# Reading an antibody interface on a DUF1330 protein

The target is a DUF1330 domain-containing protein from Pseudomonadota: MLKKIMLSALVMASMTAHAMASRPAYYVAEFQATDPQGIKPYSEQVESTFKPYSGRFIVRGGVLDVKEGFGAQGRLVIIKFDSLKQAQDWYNSAGYQKIIPIRHRSGNSRTYIVEGQLD

The starting binder is an antibody Fv: VH: QVQLVQSGAEVKKPGASVKVSCKAFGYIFIRDMIHWVRQAPGQGLEWVGWINPQNGRTNYAQKFQGRVTMTRDTSISTAYMELSRLRSDDTAVYYCARVHFLTQKADIWGQGTMVTVSS VL: DIQMTQSPSSVSASVGDRVTIACRASESIEKYLNWYQQRPGKAPQLLIYAASKLESGVPSRFSGSGSGTDFTLTINSLQPEDFATYYCQQAYSKNRTFGGGTKLEIK

Here is the predicted structure of the unmutated complex.
Amino acid sequence: MLKKIMLSALVMASMTAHAMASRPAYYVAEFQATDPQGIKPYSEQVESTFKPYSGRFIVRGGVLDVKEGFGAQGRLVIIKFDSLKQAQDWYNSAGYQKIIPIRHRSGNSRTYIVEGQLD
Amino acid sequence: QVQLVQSGAEVKKPGASVKVSCKAFGYIFIRDMIHWVRQAPGQGLEWVGWINPQNGRTNYAQKFQGRVTMTRDTSISTAYMELSRLRSDDTAVYYCARVHFLTQKADIWGQGTMVTVSS
Amino acid sequence: DIQMTQSPSSVSASVGDRVTIACRASESIEKYLNWYQQRPGKAPQLLIYAASKLESGVPSRFSGSGSGTDFTLTINSLQPEDFATYYCQQAYSKNRTFGGGTKLEIK
């Protein structure tokens, strides 16, 4: 009786864990430069900080066609990650945190991480 | 209509201070920079510094370091430039200008404030 | 600071002439170069931004070109209202700098 119940619980836990594919996540940034020269070291380094965490650019300063409201304030960047945890781990990583002060002193930004849907 | 309206002309003695105001109309004050530019009689344009109205951060030309202070009051959409320890060669028209964060263009200028420093 | 050198310091020309004004930066500023017009007794007005982009409302006889260190402003078919002083300005470094200006006089 007890072995049968414990085995069913293990199978259920394994099945739920096995079925839980990771949702992608997106780091979204709007950047308004006060110092175009000063941001360059950040721009040159940032990709190397997120690649180990599955990050890749999917929007990098593309043209904004604003339909309603104000739209993004500044240059828009979107970096896609394979999971929310990977995006969060990247943001908190030593590599990224080392360069983030460059972005802070070179302009204004509004940034957030959002979890996406499975396909 | 978008405009910048500056305070009136000032006459000062050497060693005094002057504070010039620049009130913004017709746009969201914190979404663009305010730059200050001066022009001595018969001379060219000289950049004094900028303020980021969103966070109050400033950057000053080296020759004004220690003598200029730029501030803003977001509740009344007004930027200020204060120049201390005035000298006769500070006699100039002082302009404020709106500078777009994305394009770095100064598209709206105040009417100018004449500051005369004489003994 | 990035030094901006304009030439010539002044030029005399007739209505209908083509005028070219040069601006040189002491180091590369990419395309972060603006041109301003200042008529006597007035605040400066933006003509060109990002080296070559014409500001809204500016006549098409004005054009800008260049990148890196060497830039030009061209006025095709000079008009009487173009009598003014012209300034270039780099907007690349946090310490912005202006050129010395070019005074355009109508003969």

The site includes a strand and loop running from target Q32 through A33 and T34 to D35, followed by a helix carrying P36, Q37 and K40. Two other stretches, F70 to R75 and H104 to N108, complete the surface.

Antibody residues are marked HC for heavy chain or LC for light chain, and are numbered sequentially along each chain. Every variant is built on, and compared with, the best design so far, called the incumbent. All structures and binding effects here are computed rather than measured, so they may be mistaken.

## The light-chain loops, CDR-H3 and CDR-H1

What does LC K53N do, removing a positive charge from CDR-L2?

Result: The variant is predicted to bind about as well as the starting design, which remains the incumbent. Neither lysine nor asparagine keeps a lasting contact with the target, which probably explains the indifference.

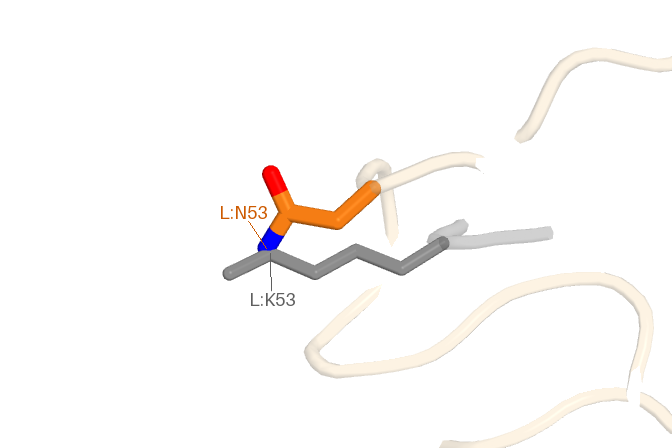
LC K53N, with no target residue near enough to draw; close-ups show the old side chain in gray, the new one in orange and target residues in blue. Dashes in these pictures mark polar contacts in a single prediction; the text goes by what most predictions agree on, which may be fewer bonds.

What happens when HC F101Q swaps a ring for an amide in CDR-H3?

Result: Predicted binding is far worse. The phenylalanine rests against target Q32 and T34, whereas the glutamine variant cannot be placed on the target with confidence. A flexible polar chain may be a poor substitute for that broad, flat surface.

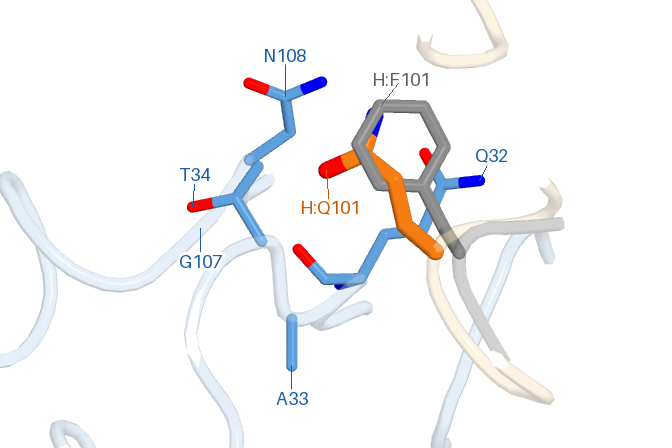
HC F101Q beside target Q32, A33, T34, G107 and N108.

How does the antibody respond to HC R31Q in CDR-H1 together with LC R96Q in CDR-L3?

Result: This pair is predicted to bind far worse. In the incumbent, HC R31 lies against target F70 and Q73 and hydrogen-bonds to Q73, while LC R96 bonds to the backbone of target T34. The variant has no reliable bound arrangement. Glutamine is shorter than arginine and uncharged, which could matter at either position.

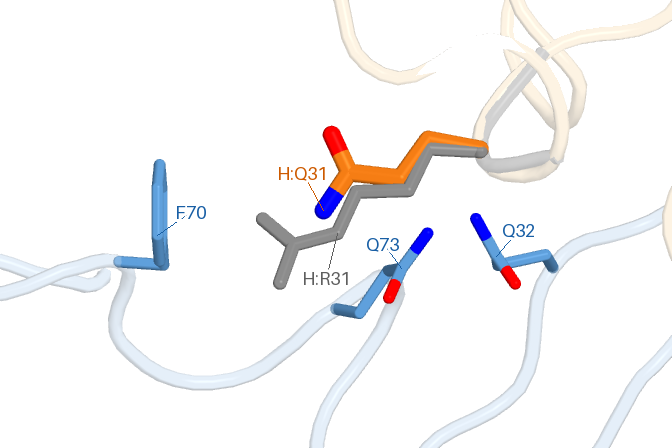
HC R31Q, laid onto the earlier design's pose, near target Q32, F70 and Q73.

What about LC Y32R, which puts a charged side chain in place of a CDR-L1 ring?

Result: It is predicted to bind much worse. The tyrosine sits against target P36, and with arginine the binding geometry becomes uncertain. Aromatic faces pair well with proline rings, so losing that pairing is a plausible cause.

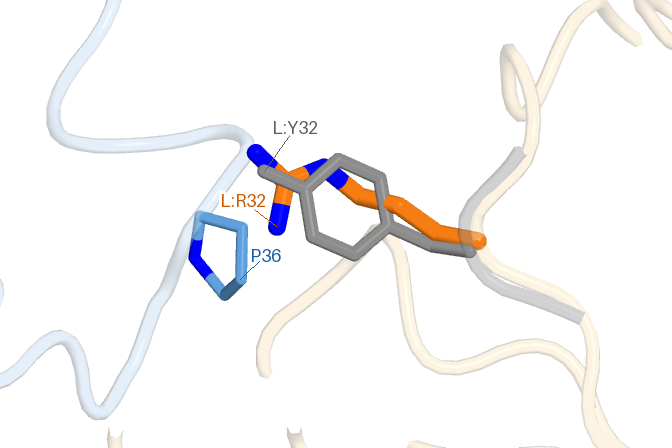
LC Y32R, laid onto the earlier design's pose, next to target P36.

How does an aromatic ring fare in CDR-H1, through HC R31F?

Result: The variant is predicted to bind better and becomes the incumbent. Phenylalanine retains the arginine's packing against target F70 and Q73 while giving up the hydrogen bond to Q73. Neither that bond nor the charge appears essential, and a ring may simply be a better neighbour for target F70.

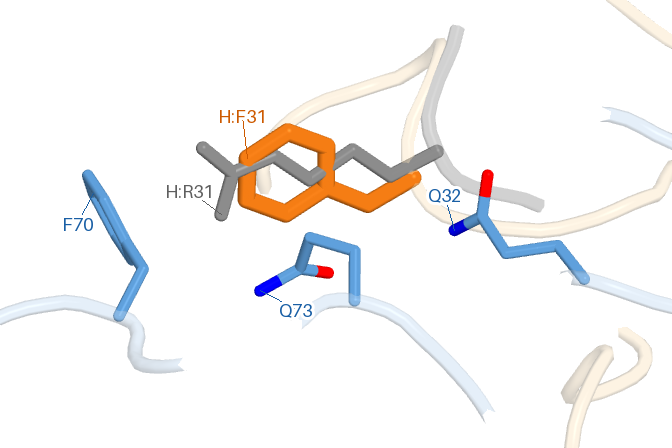
HC R31F with target Q32, F70 and Q73.

## Around target T34 and N108

What follows from HC N52V, a switch from polar to nonpolar in CDR-H2?

Result: Predicted binding is better, and the mutation joins HC R31F in the incumbent. The asparagine packs against target T34 and hydrogen-bonds to N108, while valine only grazes both. HC Q54 also loses its hydrogen bonds to target Q32 and N108, along with its packing against N108. Across the interface, LC E27 gains a hydrogen bond to target Q37. With so much lost, the contacts do not readily explain the improvement.

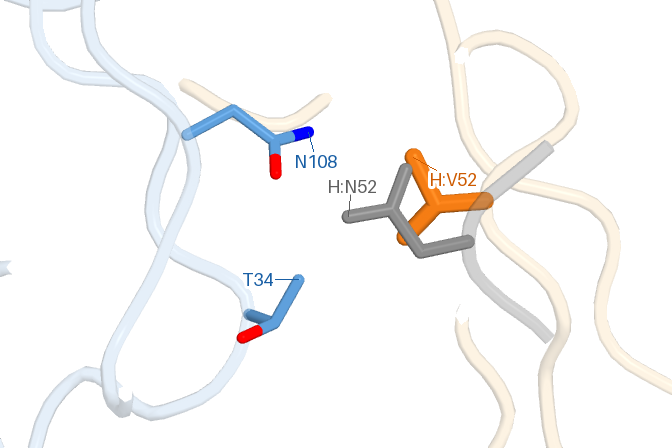
HC N52V alongside target T34 and N108.

What is the effect of HC M33N, a shorter and more polar side chain in CDR-H1?

Result: The variant is predicted to bind far worse. Methionine presses against target T34, which asparagine scarcely reaches. HC F101 also loses contact with target A33 and T34 and picks up G74. The long nonpolar methionine may both cover T34 and help seat CDR-H3.

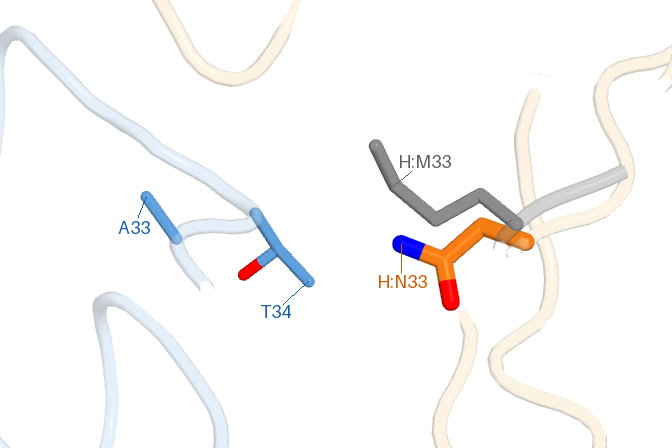
HC M33N near target A33 and T34.

Does the kind of positive charge matter in CDR-H2, as in HC R57K?

Result: Predicted binding is essentially unchanged, so the incumbent keeps its arginine. That side chain hydrogen-bonds to the backbone of target H104 and R105, whereas lysine just brushes H104, G107 and N108. Those bonds seem to add little overall, perhaps because water can satisfy the same backbone groups.

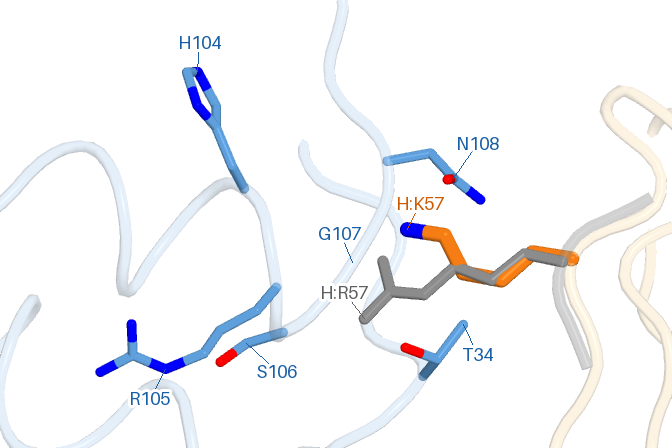
HC R57K with target T34 and the stretch from H104 to N108.

## Where CDR-H3 and CDR-L3 meet the target

What do HC F101L and HC L102I do together in CDR-H3?

Result: The combination is predicted to bind far worse. Leucine at HC 101 still meets target Q32 and T34 but lacks the phenylalanine's contact with A33. At HC 102, packing moves from target R75 to G74. Both side chains remain hydrophobic, which suggests that shape matters here, although the cost cannot be assigned to either mutation.

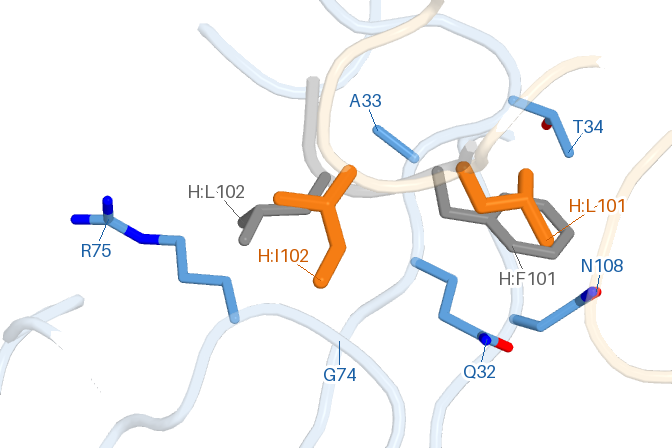
HC F101L and HC L102I among target Q32, A33, T34, G74, R75 and N108.

How does CDR-L3 behave with two serines, LC Y92S and LC R96S?

Result: This variant is predicted to bind worse. LC Y92 lies along target P36, Q37 and K40. Serine holds on to Q37 alone, including the backbone-to-backbone hydrogen bond, which needs no particular side chain. At LC 96, the bond to the target T34 backbone disappears.

Elsewhere, HC F101 lets go of target T34 and HC L102 gains G74, while a backbone hydrogen bond from LC S28 to target Q37 replaces the bond from LC E27. The serines are probably too short to do the original jobs, but their separate effects are unknown.

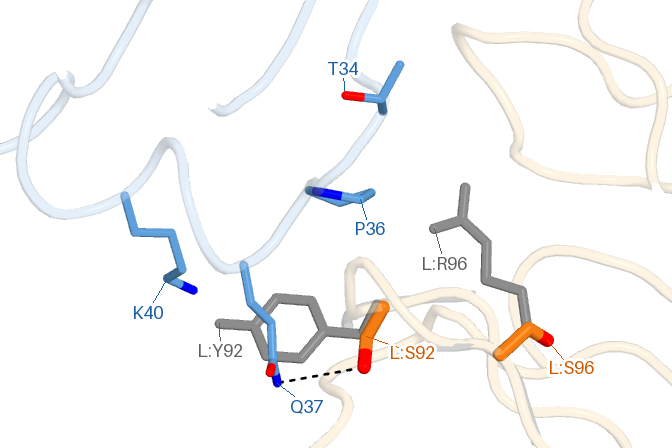
LC Y92S and LC R96S with target T34, P36, Q37 and K40.

What if the same loop takes LC A91M and LC Y92N instead?

Result: Binding is predicted to be far worse. Methionine at LC 91, like alanine, only skims target P36. Asparagine at LC 92 keeps the packing and backbone bond with target Q37 but loses the tyrosine's reach to P36 and K40. LC E30 gains packing against target K40. The missing ring, the added bulk next door, or both could be responsible.

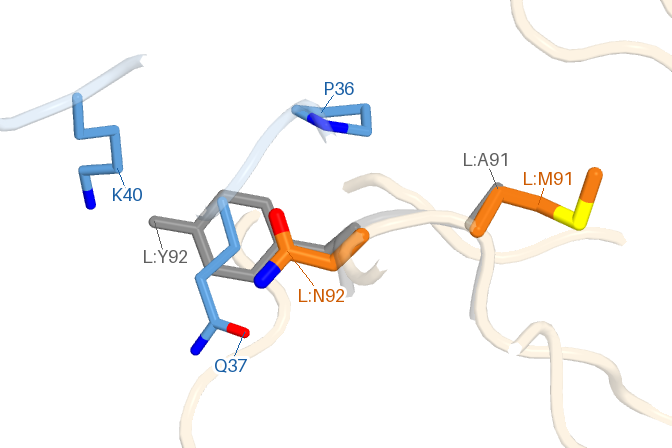
LC Y92N and LC A91M beside target P36, Q37 and K40.

How does histidine fare in CDR-H3, when HC F101H is paired with HC L102I?

Result: The variant is predicted to bind much worse than the incumbent. Where phenylalanine covers target Q32, A33 and T34, the smaller, more polar ring meets only Q32. Isoleucine at HC 102 again trades target R75 for G74. Since HC L102I accompanies both the leucine and the histidine at HC 101, it could contribute to both losses.

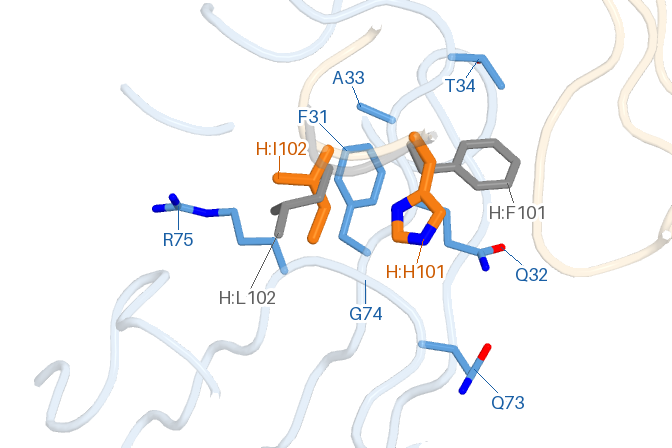
HC F101H and HC L102I with target residues F31 to T34 and Q73 to R75.

What comes of HC H100R combined with HC F101Y?

Result: The pair is predicted to bind better, and both mutations enter the incumbent. Tyrosine preserves the ring's packing against target Q32 and A33, gives up T34 and adds a hydrogen bond to N108. Neither histidine nor arginine at HC 100 makes a persistent target contact. The new bond is an attractive explanation, but arginine could act through charge or loop shape, so the credit stays with the pair.

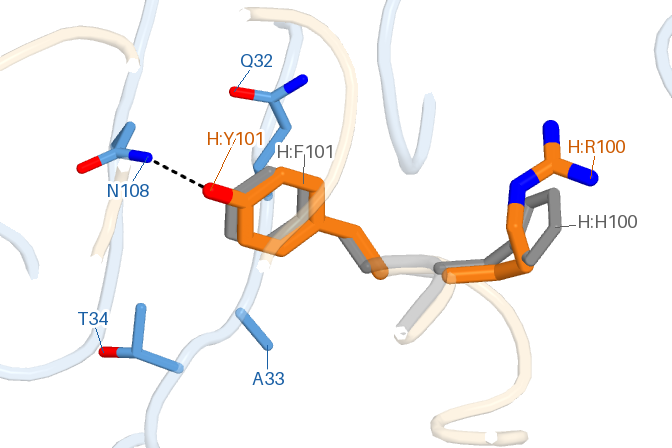
HC F101Y and HC H100R near target Q32, A33, T34 and N108.

What does HC Y101N do, exchanging that tyrosine for a small amide?

Result: Predicted binding is far worse, and tyrosine stays. Asparagine touches target Q32 but loses both the A33 packing and the N108 hydrogen bond. A new backbone hydrogen bond from HC F31 to target Q32 apparently does not compensate. Like HC F101Q, this single mutation suggests that the position needs a large ring, with polarity useful only as an addition.

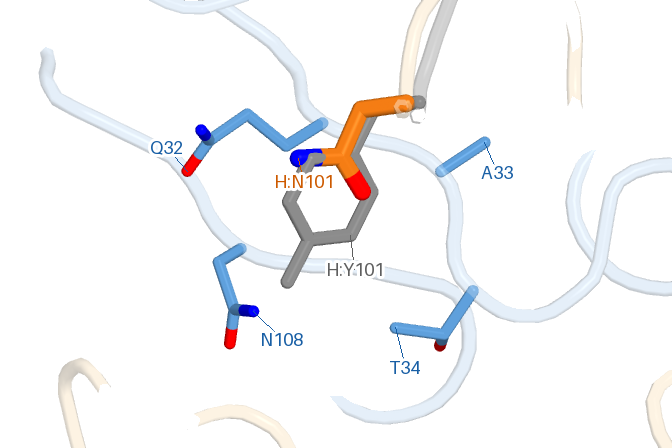
HC Y101N beside target Q32, A33, T34 and N108.

## The whole interface

The best design overall is: VH: QVQLVQSGAEVKKPGASVKVSCKAFGYIFIFDMIHWVRQAPGQGLEWVGWIVPQNGRTNYAQKFQGRVTMTRDTSISTAYMELSRLRSDDTAVYYCARVRYLTQKADIWGQGTMVTVSS VL: DIQMTQSPSSVSASVGDRVTIACRASESIEKYLNWYQQRPGKAPQLLIYAASKLESGVPSRFSGSGSGTDFTLTINSLQPEDFATYYCQQAYSKNRTFGGGTKLEIK

It carries HC R31F, HC N52V, HC H100R and HC F101Y, with the light chain unchanged. It is predicted to bind far better than the starting design, and its interface is modelled with confidence.

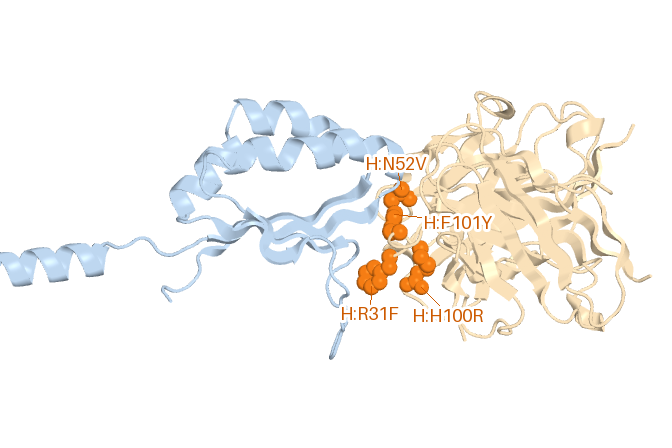
The whole final complex, with the target in pale blue, the binder in pale orange and the side chains that differ from the start as orange spheres.

The predictions favor aromatic rings spread across this site. The clearest case is HC 101, where phenylalanine or tyrosine covers target Q32 and A33, and tyrosine also reaches N108. Phenylalanine is preferred to arginine at HC 31, against target F70 and Q73. LC Y32 covers target P36, and LC Y92 follows the helix from P36 to K40, although the evidence for LC 92 comes only from paired mutations.

Around target T34, the favored residues are nonpolar: methionine at HC 33 and valine at HC 52, with HC W50 also in contact. Polar contacts accompany this packing. LC R96 and HC Q104 bond to the target backbone at T34 and A33, HC N55 to target N108, and LC E27 to target Q37, while LC E30 forms a salt bridge with target K40. None of these polar residues is tested alone, so their individual worth is uncertain. LC 53 tolerates asparagine, and HC 57 tolerates lysine.

The predictions argue against amides at HC 101, asparagine at HC 33 and arginine at LC 32. They also suggest caution with isoleucine at HC 102 and with shorter side chains at LC 92 and LC 96. Above all, they favor keeping broad side chains against the target from Q32 to P36, and adding hydrogen bonds where the rings can stay in place.